The target was homoserine O-acetyltransferase from Eubacteriales, an enzyme of methionine biosynthesis. Its binding site lay along a helix and the neighbouring loops, where aromatic and aliphatic side chains sit among positively charged ones.

The target sequence, which may be one domain of the protein: MSIYLKKPLEGLNLLEKGSIEYSISLKKPKNLKSIGILNLMPDKYETEAQFIKIFDSMKQPVYLRFLRIKNHEFKNINKSYLENSYETLEDIKKEKLDSIIITGAPLEKLPFEDVNYWSELQDIFNFIEENIKTSFFICWAAQAALYHYYGIRKHISDKKTFGVYKHYKIGEERILDNLKFPLNCPHSRYSGILRSDLKNNHGLKELLHSEEVWELLLSDKNKFFMLGHIEYDRNVLKKEYFRDLSMGIKSQTPKNYFPMDNIKEEPTYSWRNEGKVLFSNWIKYYA

The starting design, a helical minibinder of 84 residues: SAKELARRALRKAVKRVKEELKGDPDVNFKEFDESANEIGEANNYEEAIDHVEGLIEYFETEDPKMHEAMKLLYKFLREEYAKQ

Predicted structure:
């Protein structure tokens, strides 16, 4: 049994029945690492299921705690569900958390200060810096954390970085142990960071880089910043493609995702193993 | 042209879906129209159909009323194209 949940989660209903053994435990079992997941994604249940599947694939058991922004109205989700199944900063101040993931959010076109929960997110970032051993920031959250901790600005493009891209190792950290290269990783973003802004930040290490989309993974000690979505399931980019289509947003087919760019074909899932290894290394060596 | 034939059939199909679902407050007609506009950029009938099929699958879990609308669009697009 690899998964212990502090609270029941609706994302479990998206999993094939019997495919994952889990236990719900209000108290953390002794000798387990706790992982907080601050879920900023619009589809809460899908994101819950994605992380449950990743951590179930690991050989060591973990204790998962899902977190929310306290002062934010959540669309398309039952308010009572979030209040009962998700914790806040106040809760993690009271009960120790060994590690935290902060997910992406569909907020790339807003200045960070215009995000209505920006101040609360900064409080969480400050708490992480002082109280949590290791942190993993994904996509929008990586850009937000880079801005908060280092003053690194995001840059918005008219062209979406959309698809599966190859990355190569350019730095050394144990989080990279046993990864195969080139490493495939999905990206779905309108924004990124300039590499020139990294040169003035001596604590930041570049770990994974692509000729086409620049940095995938940066680190500073036990903080990790990933601009892509190695946590995505096989079909997430497909869902995003048709969501964009439904909204009248002109978008290319995702690069290197549908065989022969044929949207009727089952999409590739070429990052599954590497995502598993990367998160396993993260917990093993840094939590 | 193949694109013009597909677009003509699509316009007729869209009109039929809207008439069939006229007055349903749960159907997001703005999103339906936006979807139809993007489908209209298809180069031929086969591409238009592929996009409609993808939207049927997408909306199955996302929006039951839009799922119904897209299934009607699929049906009417096939019927209108066949008349040409």
């Amino acid at each position: 049994m690899s998964i212990y949940l502090k609270k029941p989660l609706e994302g479990l209903n998206l999993l094939e029945k019997g495919s994952i053994e889990y236990s719900i435990s209000l108290k953390k079992p002794k000798n387990l690492k706790s992982i907080g997941i601050l879920n900023l994604m619009p589809d809460k249940y899908e994101t819950e299921a994605q992380f449950i599947k990743i951590f179930d694939s690991m050989k060591q058991p973990v204790y998962l705690r899902f977190l929310r922004i306290k002062n934010h109205e959540f669309k398309n989700i039952n308010k009572s569900y979030l209040e009962n199944s998700y914790e806040t900063l106040e809760d993690i101040k009271k009960e120790k958390l060994d590690s935290i993931i902060i997910t992406g959010a569909p907020l790339e076109k807003l200045p960070f200060e215009d995000v209505n929960y920006w101040s609360e997110l900064q409080d969480i970032f400050n708490f992480i810096e002082e109280n949590i051993k290791t942190s993993f920031f994904i996509c929008w959250a990586a850009q937000a954390a880079l801005y908060h901790y280092y003053g690194i600005r995001k840059h918005i493009s008219d062209k979406k970085t959309f698809g599966v891209y190859k990355h190569y190792k350019i730095g050394e950290e144990r989080i990279l142990d046993n990864l195969k290269f080139p490493l495939n990783c999905p990206h779905s973003r309108y924004s990124g960071i300039l590499r020139s802004d990294l040169k003035n930040n001596h604590g930041l290490k570049e770990l994974l880089h692509s000729e086409e989309v620049w940095e995938l993974l940066l680190s500073d000690k036990n903080k990790f910043f990933m601009l892509g979505h190695i946590e995505y399931d096989r079909n997430v980019l497909k869902k995003e493609y048709f969501r964009d289509l439904s909204m009248g947003i002109k978008s290319q087919t995702p690069k290197n995702y549908f065989p022969m760019d044929n949207i009727k074909e089952e999409p590739t899932y070429s990052w599954r193993n590497e995502g598993k290894v990367l998160f396993s290394n993260w917990i093993k060596y840094y939590a | 042209s193949a694109k013009e034939l597909a677009r003509r059939a699509l316009r007729k199909a869209v009109k039929r879906v809207k008439e069939e679902l006229k007055g349903d407050p749960d159907v997001n007609f703005k999103e339906f129209d936006e979807s139809a506009n993007e489908i209209g950029e298809a180069n031929n009938y086969e591409e238009a159909i592929d996009h409609v099929e993808g939207l049927i699958e997408y909306f199955e879990t996302e929006d039951p009323k839009m799922h119904e609308a897209m299934k009607l669009l699929y049906k009417f697009l096939r019927e209108e194209y066949a008349k040409q």

All structures and outcomes here were computed, and none was confirmed by experiment.

The binder's third helix lay against the target helix spanning Lys238 to Met247 and reached the target loop residues Ile263 and Lys264. Its second helix covered the end of that target helix, around Ser246 and Gly248. Each candidate was made from the best design so far, called the template, and compared with it.

The first candidate carried His51Tyr + Leu55Phe in the third helix. His51 had hydrogen-bonded to target Tyr241 and touched Leu245 and Ile263, while Leu55 had rested on target Phe242, Leu245 and Ser246. The pair made predicted binding far better, and this candidate became the template. Tyr51 kept the histidine's contacts and added packing against target Tyr241 and Phe242, while Phe55 kept the leucine's partners. The larger rings probably filled this hydrophobic patch more fully, though neither replacement could be credited alone.

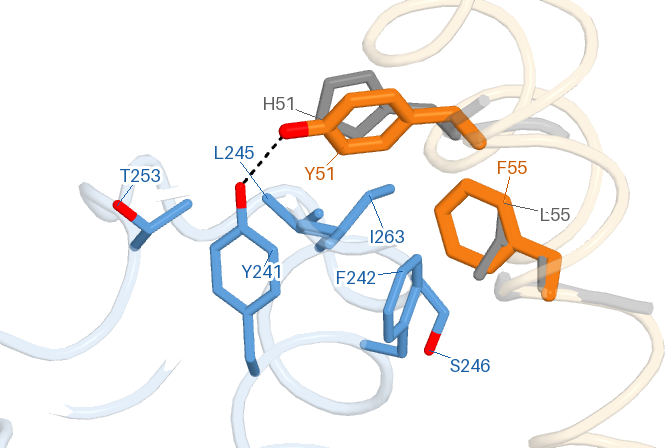
His51Tyr + Leu55Phe beside target Tyr241, Phe242, Leu245 and Ile263, with old side chains gray, new ones orange and target residues blue. Only one of the repeated predictions is pictured each time, with dashes for its possible hydrogen bonds; only those that persist from model to model count as bonds in the text.

Glu34Asn changed a second-helix residue that had lain against target Met247 and Gly248. The computed outcome was an improvement, and the replacement was carried forward. Asn34 kept both contacts, touched target Ser246 and hydrogen-bonded to its backbone. The gain may have owed more to losing the charge than to that bond, since the exposed carbonyls at a helix end make poor neighbours for a carboxylate.

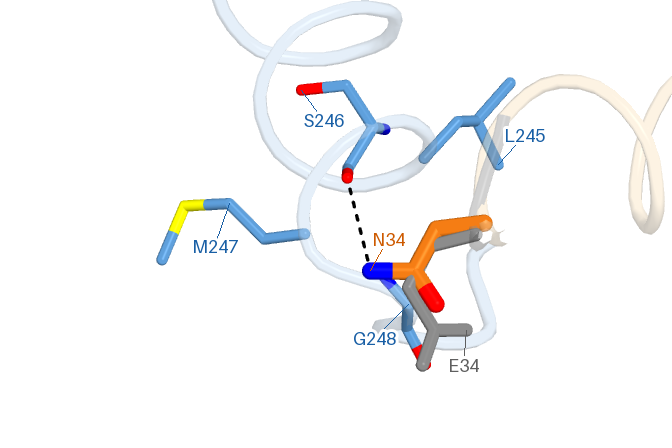
Glu34Asn beside target Ser246, Met247 and Gly248.

Glu41Trp replaced a second-helix residue that had only grazed target Lys250. With it, the binder was predicted to hold the target far less firmly, and the template stayed. No reliable bound arrangement emerged, so contacts could not explain the loss.

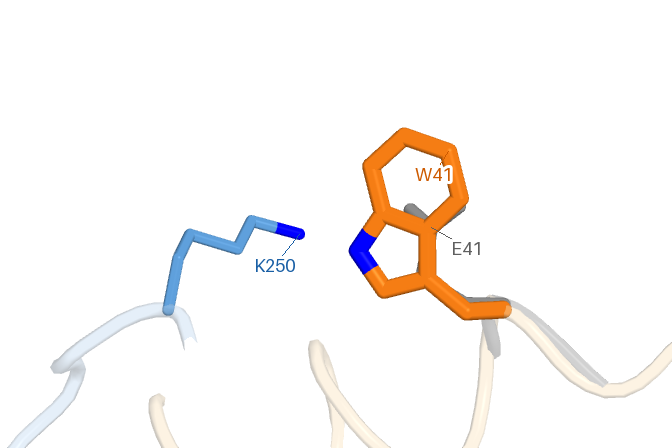
Glu41Trp laid onto the template's pose, near target Lys250.

Glu62Gln neutralized a third-helix residue that had packed against target Lys239 and formed a salt bridge with it, while lying near the like-charged target Asp43. The modelled verdict was a loss, so Glu62 remained. Gln62 only brushed Asp43, and a salt bridge from binder Glu53 to target Lys264 also disappeared. Attraction to the lysine apparently outweighed any repulsion from the aspartate.

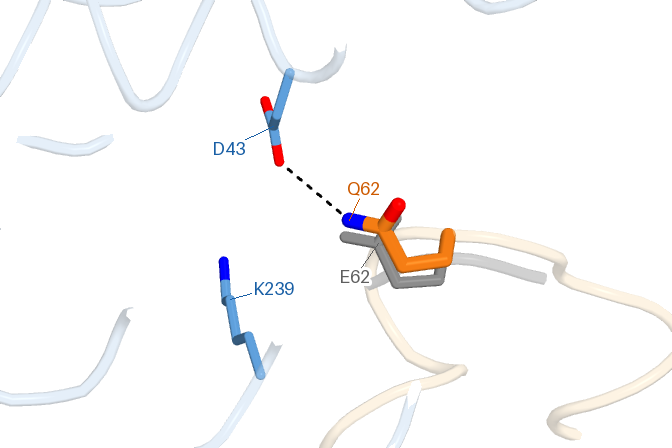
Glu62Gln with target Asp43 and Lys239.

Asp50Met + Tyr58Gln altered two third-helix positions. Asp50 had touched target Ile263 and Lys264, and Tyr58 had lain across target Lys239, Phe242 and Arg243. The candidate was predicted to be strongly affinity-reducing and was set aside. It could not be placed on the target with confidence. Losing the tyrosine's broad ring was a plausible cause, but the methionine may also have contributed.

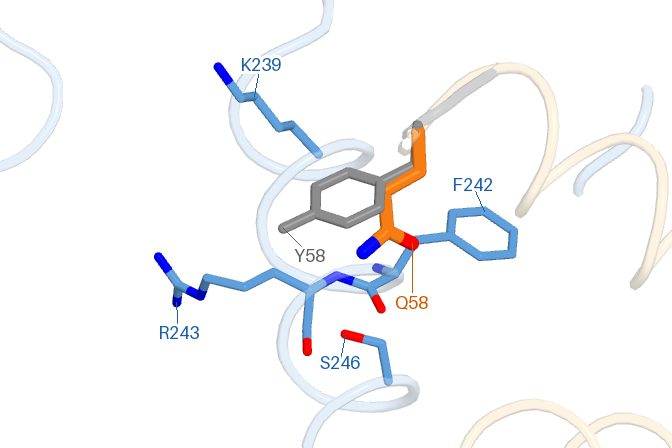
Tyr58Gln laid onto the template's pose, with target Lys239, Phe242 and Arg243.

Glu38Ala shortened a second-helix side chain that had leaned on target Leu245. Following this replacement, the target was expected to be bound better than by the template, and Ala38 was adopted. Alanine still touched Leu245 and gained no new partner, so the contacts offered no explanation. Perhaps a methyl group served this nonpolar spot without the cost of confining a flexible, charged side chain.

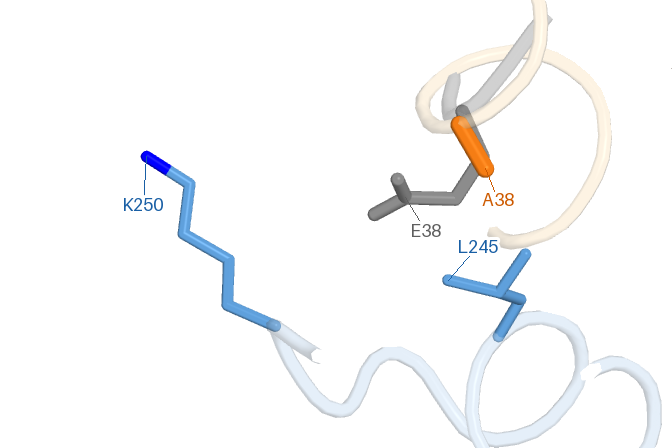
Glu38Ala with target Leu245 and Lys250.

Tyr51Phe + Phe55Val revisited the central pair. Tyr51 had hydrogen-bonded to target Tyr241, and together the two rings had covered target Tyr241, Phe242, Leu245, Ser246 and Ile263. These replacements made predicted binding worse and were dropped. Phe51 retained only Leu245 and Ile263, and Val55 only Leu245. Binder Glu31 and Asn34 lost their hydrogen bonds to target Ser246, although binder Ser35 gained one. The short, branched valine may have left the patch underfilled, but this candidate alone could not separate the two effects.

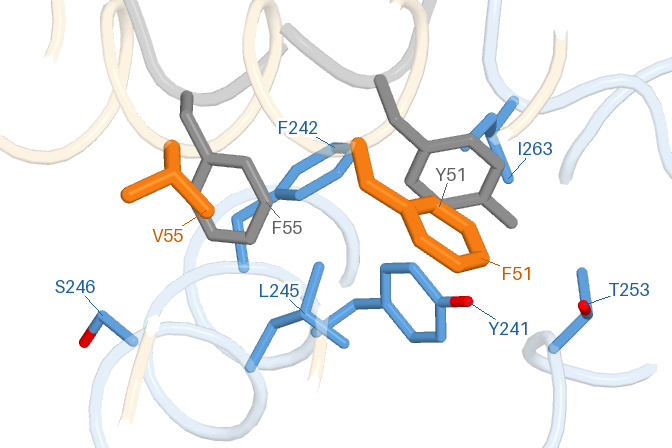
Tyr51Phe + Phe55Val with target Tyr241, Phe242, Leu245, Ser246 and Ile263.

Tyr58Arg exchanged the binder ring that had spanned target Lys239, Phe242 and Arg243. The computed outcome was a steep decline, and the template kept its tyrosine. There was no trustworthy pose to inspect. Arginine would bring positive charge between two basic residues, but the simpler inference, which also fitted the earlier glutamine, was that this position needed its aromatic ring.

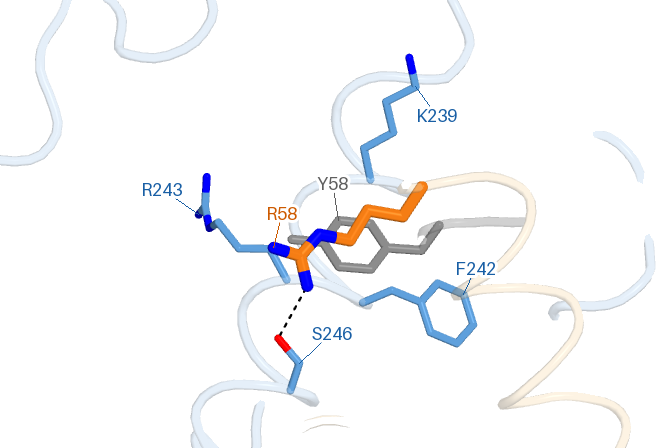
Tyr58Arg laid onto the template's pose, with target Lys239, Phe242 and Arg243.

Glu31Arg + Asn34Gln changed two second-helix residues that had each hydrogen-bonded to target Ser246. With both, the modelled binder held the target about as firmly, and the template was unchanged. Arg31 still bonded to Ser246, Gln34 bonded to the backbone of target Met247 instead, and binder Phe59 came against Ser246. Tolerance of a charge reversal suggested that position 31 did not depend on a particular charge.

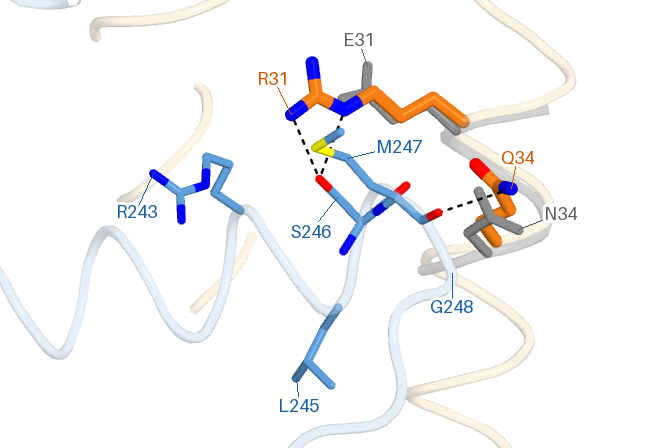
Glu31Arg + Asn34Gln with target Arg243, Ser246, Met247 and Gly248.

Tyr51Phe, now alone, removed the binder hydroxyl that had bonded to target Tyr241. The predicted verdict was neutral, and Tyr51 stayed. Phe51 lost the hydrogen bond but still packed against target Tyr241, Phe242, Leu245 and Ile263, so the ring seemed to matter more than the hydroxyl. This also pointed to Phe55Val as the likely source of the earlier paired loss, showing how a single replacement helps to interpret a double one.

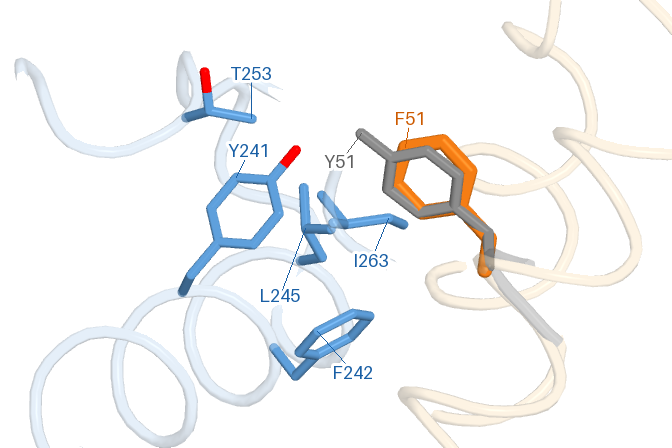
Tyr51Phe with target Tyr241, Phe242, Leu245 and Ile263.

Asn34Leu put a nonpolar side chain where asparagine had bonded to the backbone of target Ser246 and touched Met247 and Gly248. The prediction classed it as affinity-neutral, and it was not kept. Leu34 touched only Met247 and Gly248, with no hydrogen bond. Since asparagine, glutamine and leucine all served, the earlier gain here most likely came from removing glutamate's charge.

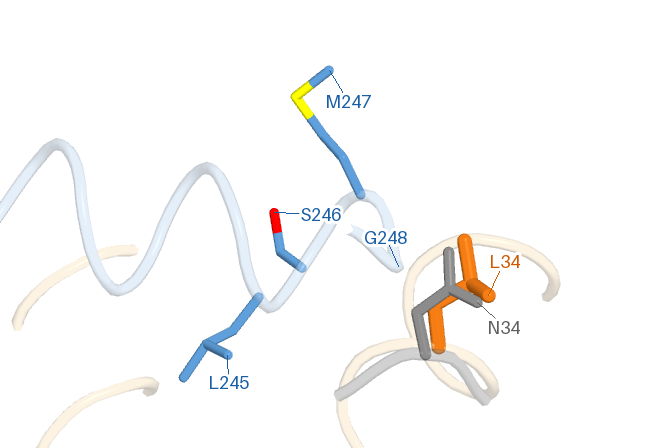
Asn34Leu with target Ser246, Met247 and Gly248.

Glu57Phe replaced a third-helix residue that had formed a salt bridge with target Lys238. Afterward, the target was expected to be bound about as well as by the template, which was retained. Phe57 lay against target Asn235, Lys238 and Lys239. Meanwhile, binder Glu31 let go of target Ser246, and binder Glu62 lost its packing against Lys239 and neared target Glu46. The new packing may have roughly offset these costs and the missing salt bridge.

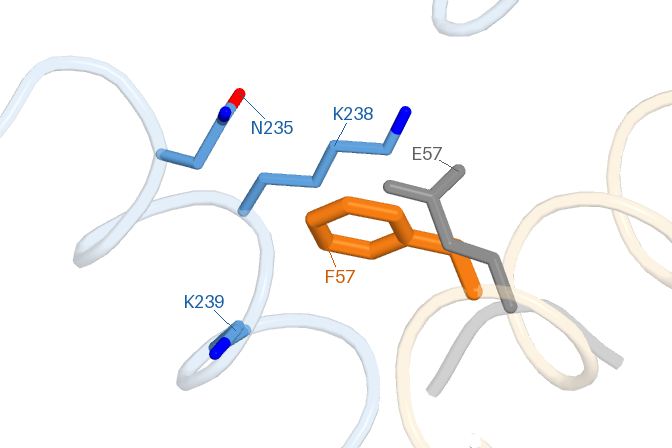
Glu57Phe with target Asn235, Lys238 and Lys239.

Glu31Thr + Met66Leu changed a residue that had bonded to target Ser246 and a fourth-helix residue with no consistent target contact. The pair left predicted binding about the same and was not carried forward. Thr31 touched Ser246 without a hydrogen bond, binder Phe59 also met that serine, and Leu66 made no lasting contact. The bond from position 31 thus appeared dispensable.

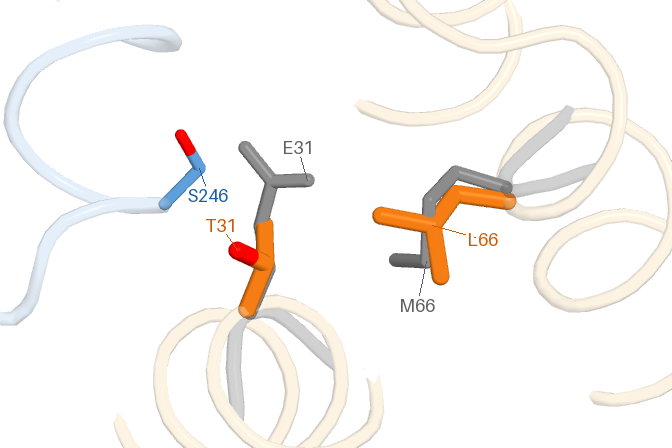
Glu31Thr + Met66Leu with target Ser246.

Asp50Asn removed the charge from a binder residue that had rested against target Ile263 and Lys264. The computed outcome was essentially no change, and Asp50 stayed. Asn50 kept both contacts, suggesting that a neutral side chain of similar shape was sufficient.

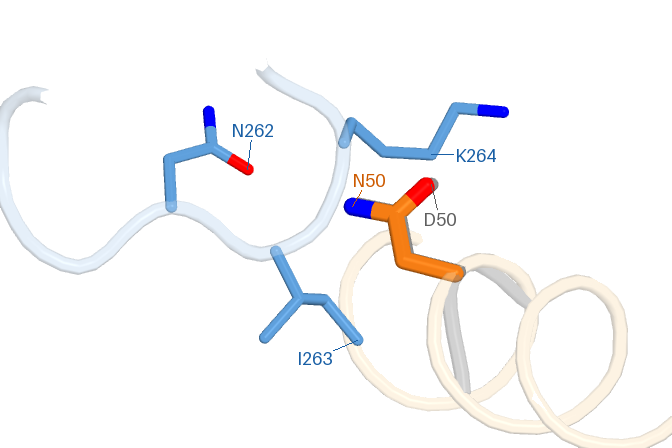
Asp50Asn with target Asn262, Ile263 and Lys264.

The best design overall carried Glu34Asn + Glu38Ala + His51Tyr + Leu55Phe. Its interface was modelled with confidence, and its predicted binding was far better than that of the starting design.

Its sequence: SAKELARRALRKAVKRVKEELKGDPDVNFKEFDNSANAIGEANNYEEAIDYVEGFIEYFETEDPKMHEAMKLLYKFLREEYAKQ

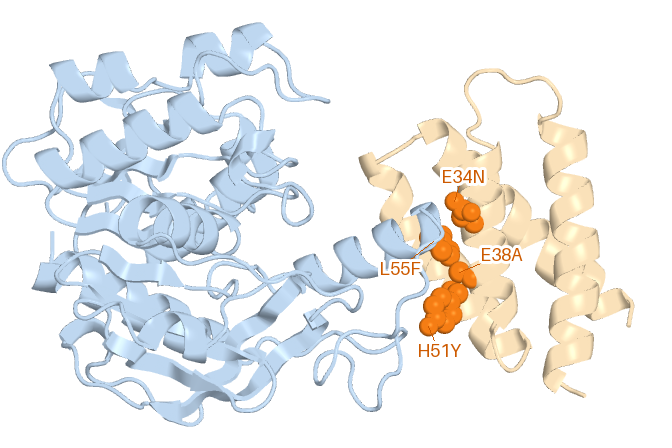
The whole final complex, with the target pale blue, the binder pale orange and the side chains that differ from the start as orange spheres.

Against this target, the predictions favored aromatic side chains at binder positions 51, 55 and 58, covering the patch around target Tyr241, Phe242 and Leu245. Tyrosine or phenylalanine served at 51, while phenylalanine at 55 and tyrosine at 58 featured in the best candidates. Around that core they favored glutamate at 62 to pair with target Lys239, an uncharged residue at 34 by the end of the target helix, and a small alanine at 38. Binder positions 31, 50 and 57 tolerated changes of charge. The changes to avoid were removing the ring at 58, neutralizing 62, placing tryptophan at 41 and, probably, shrinking 55 to valine.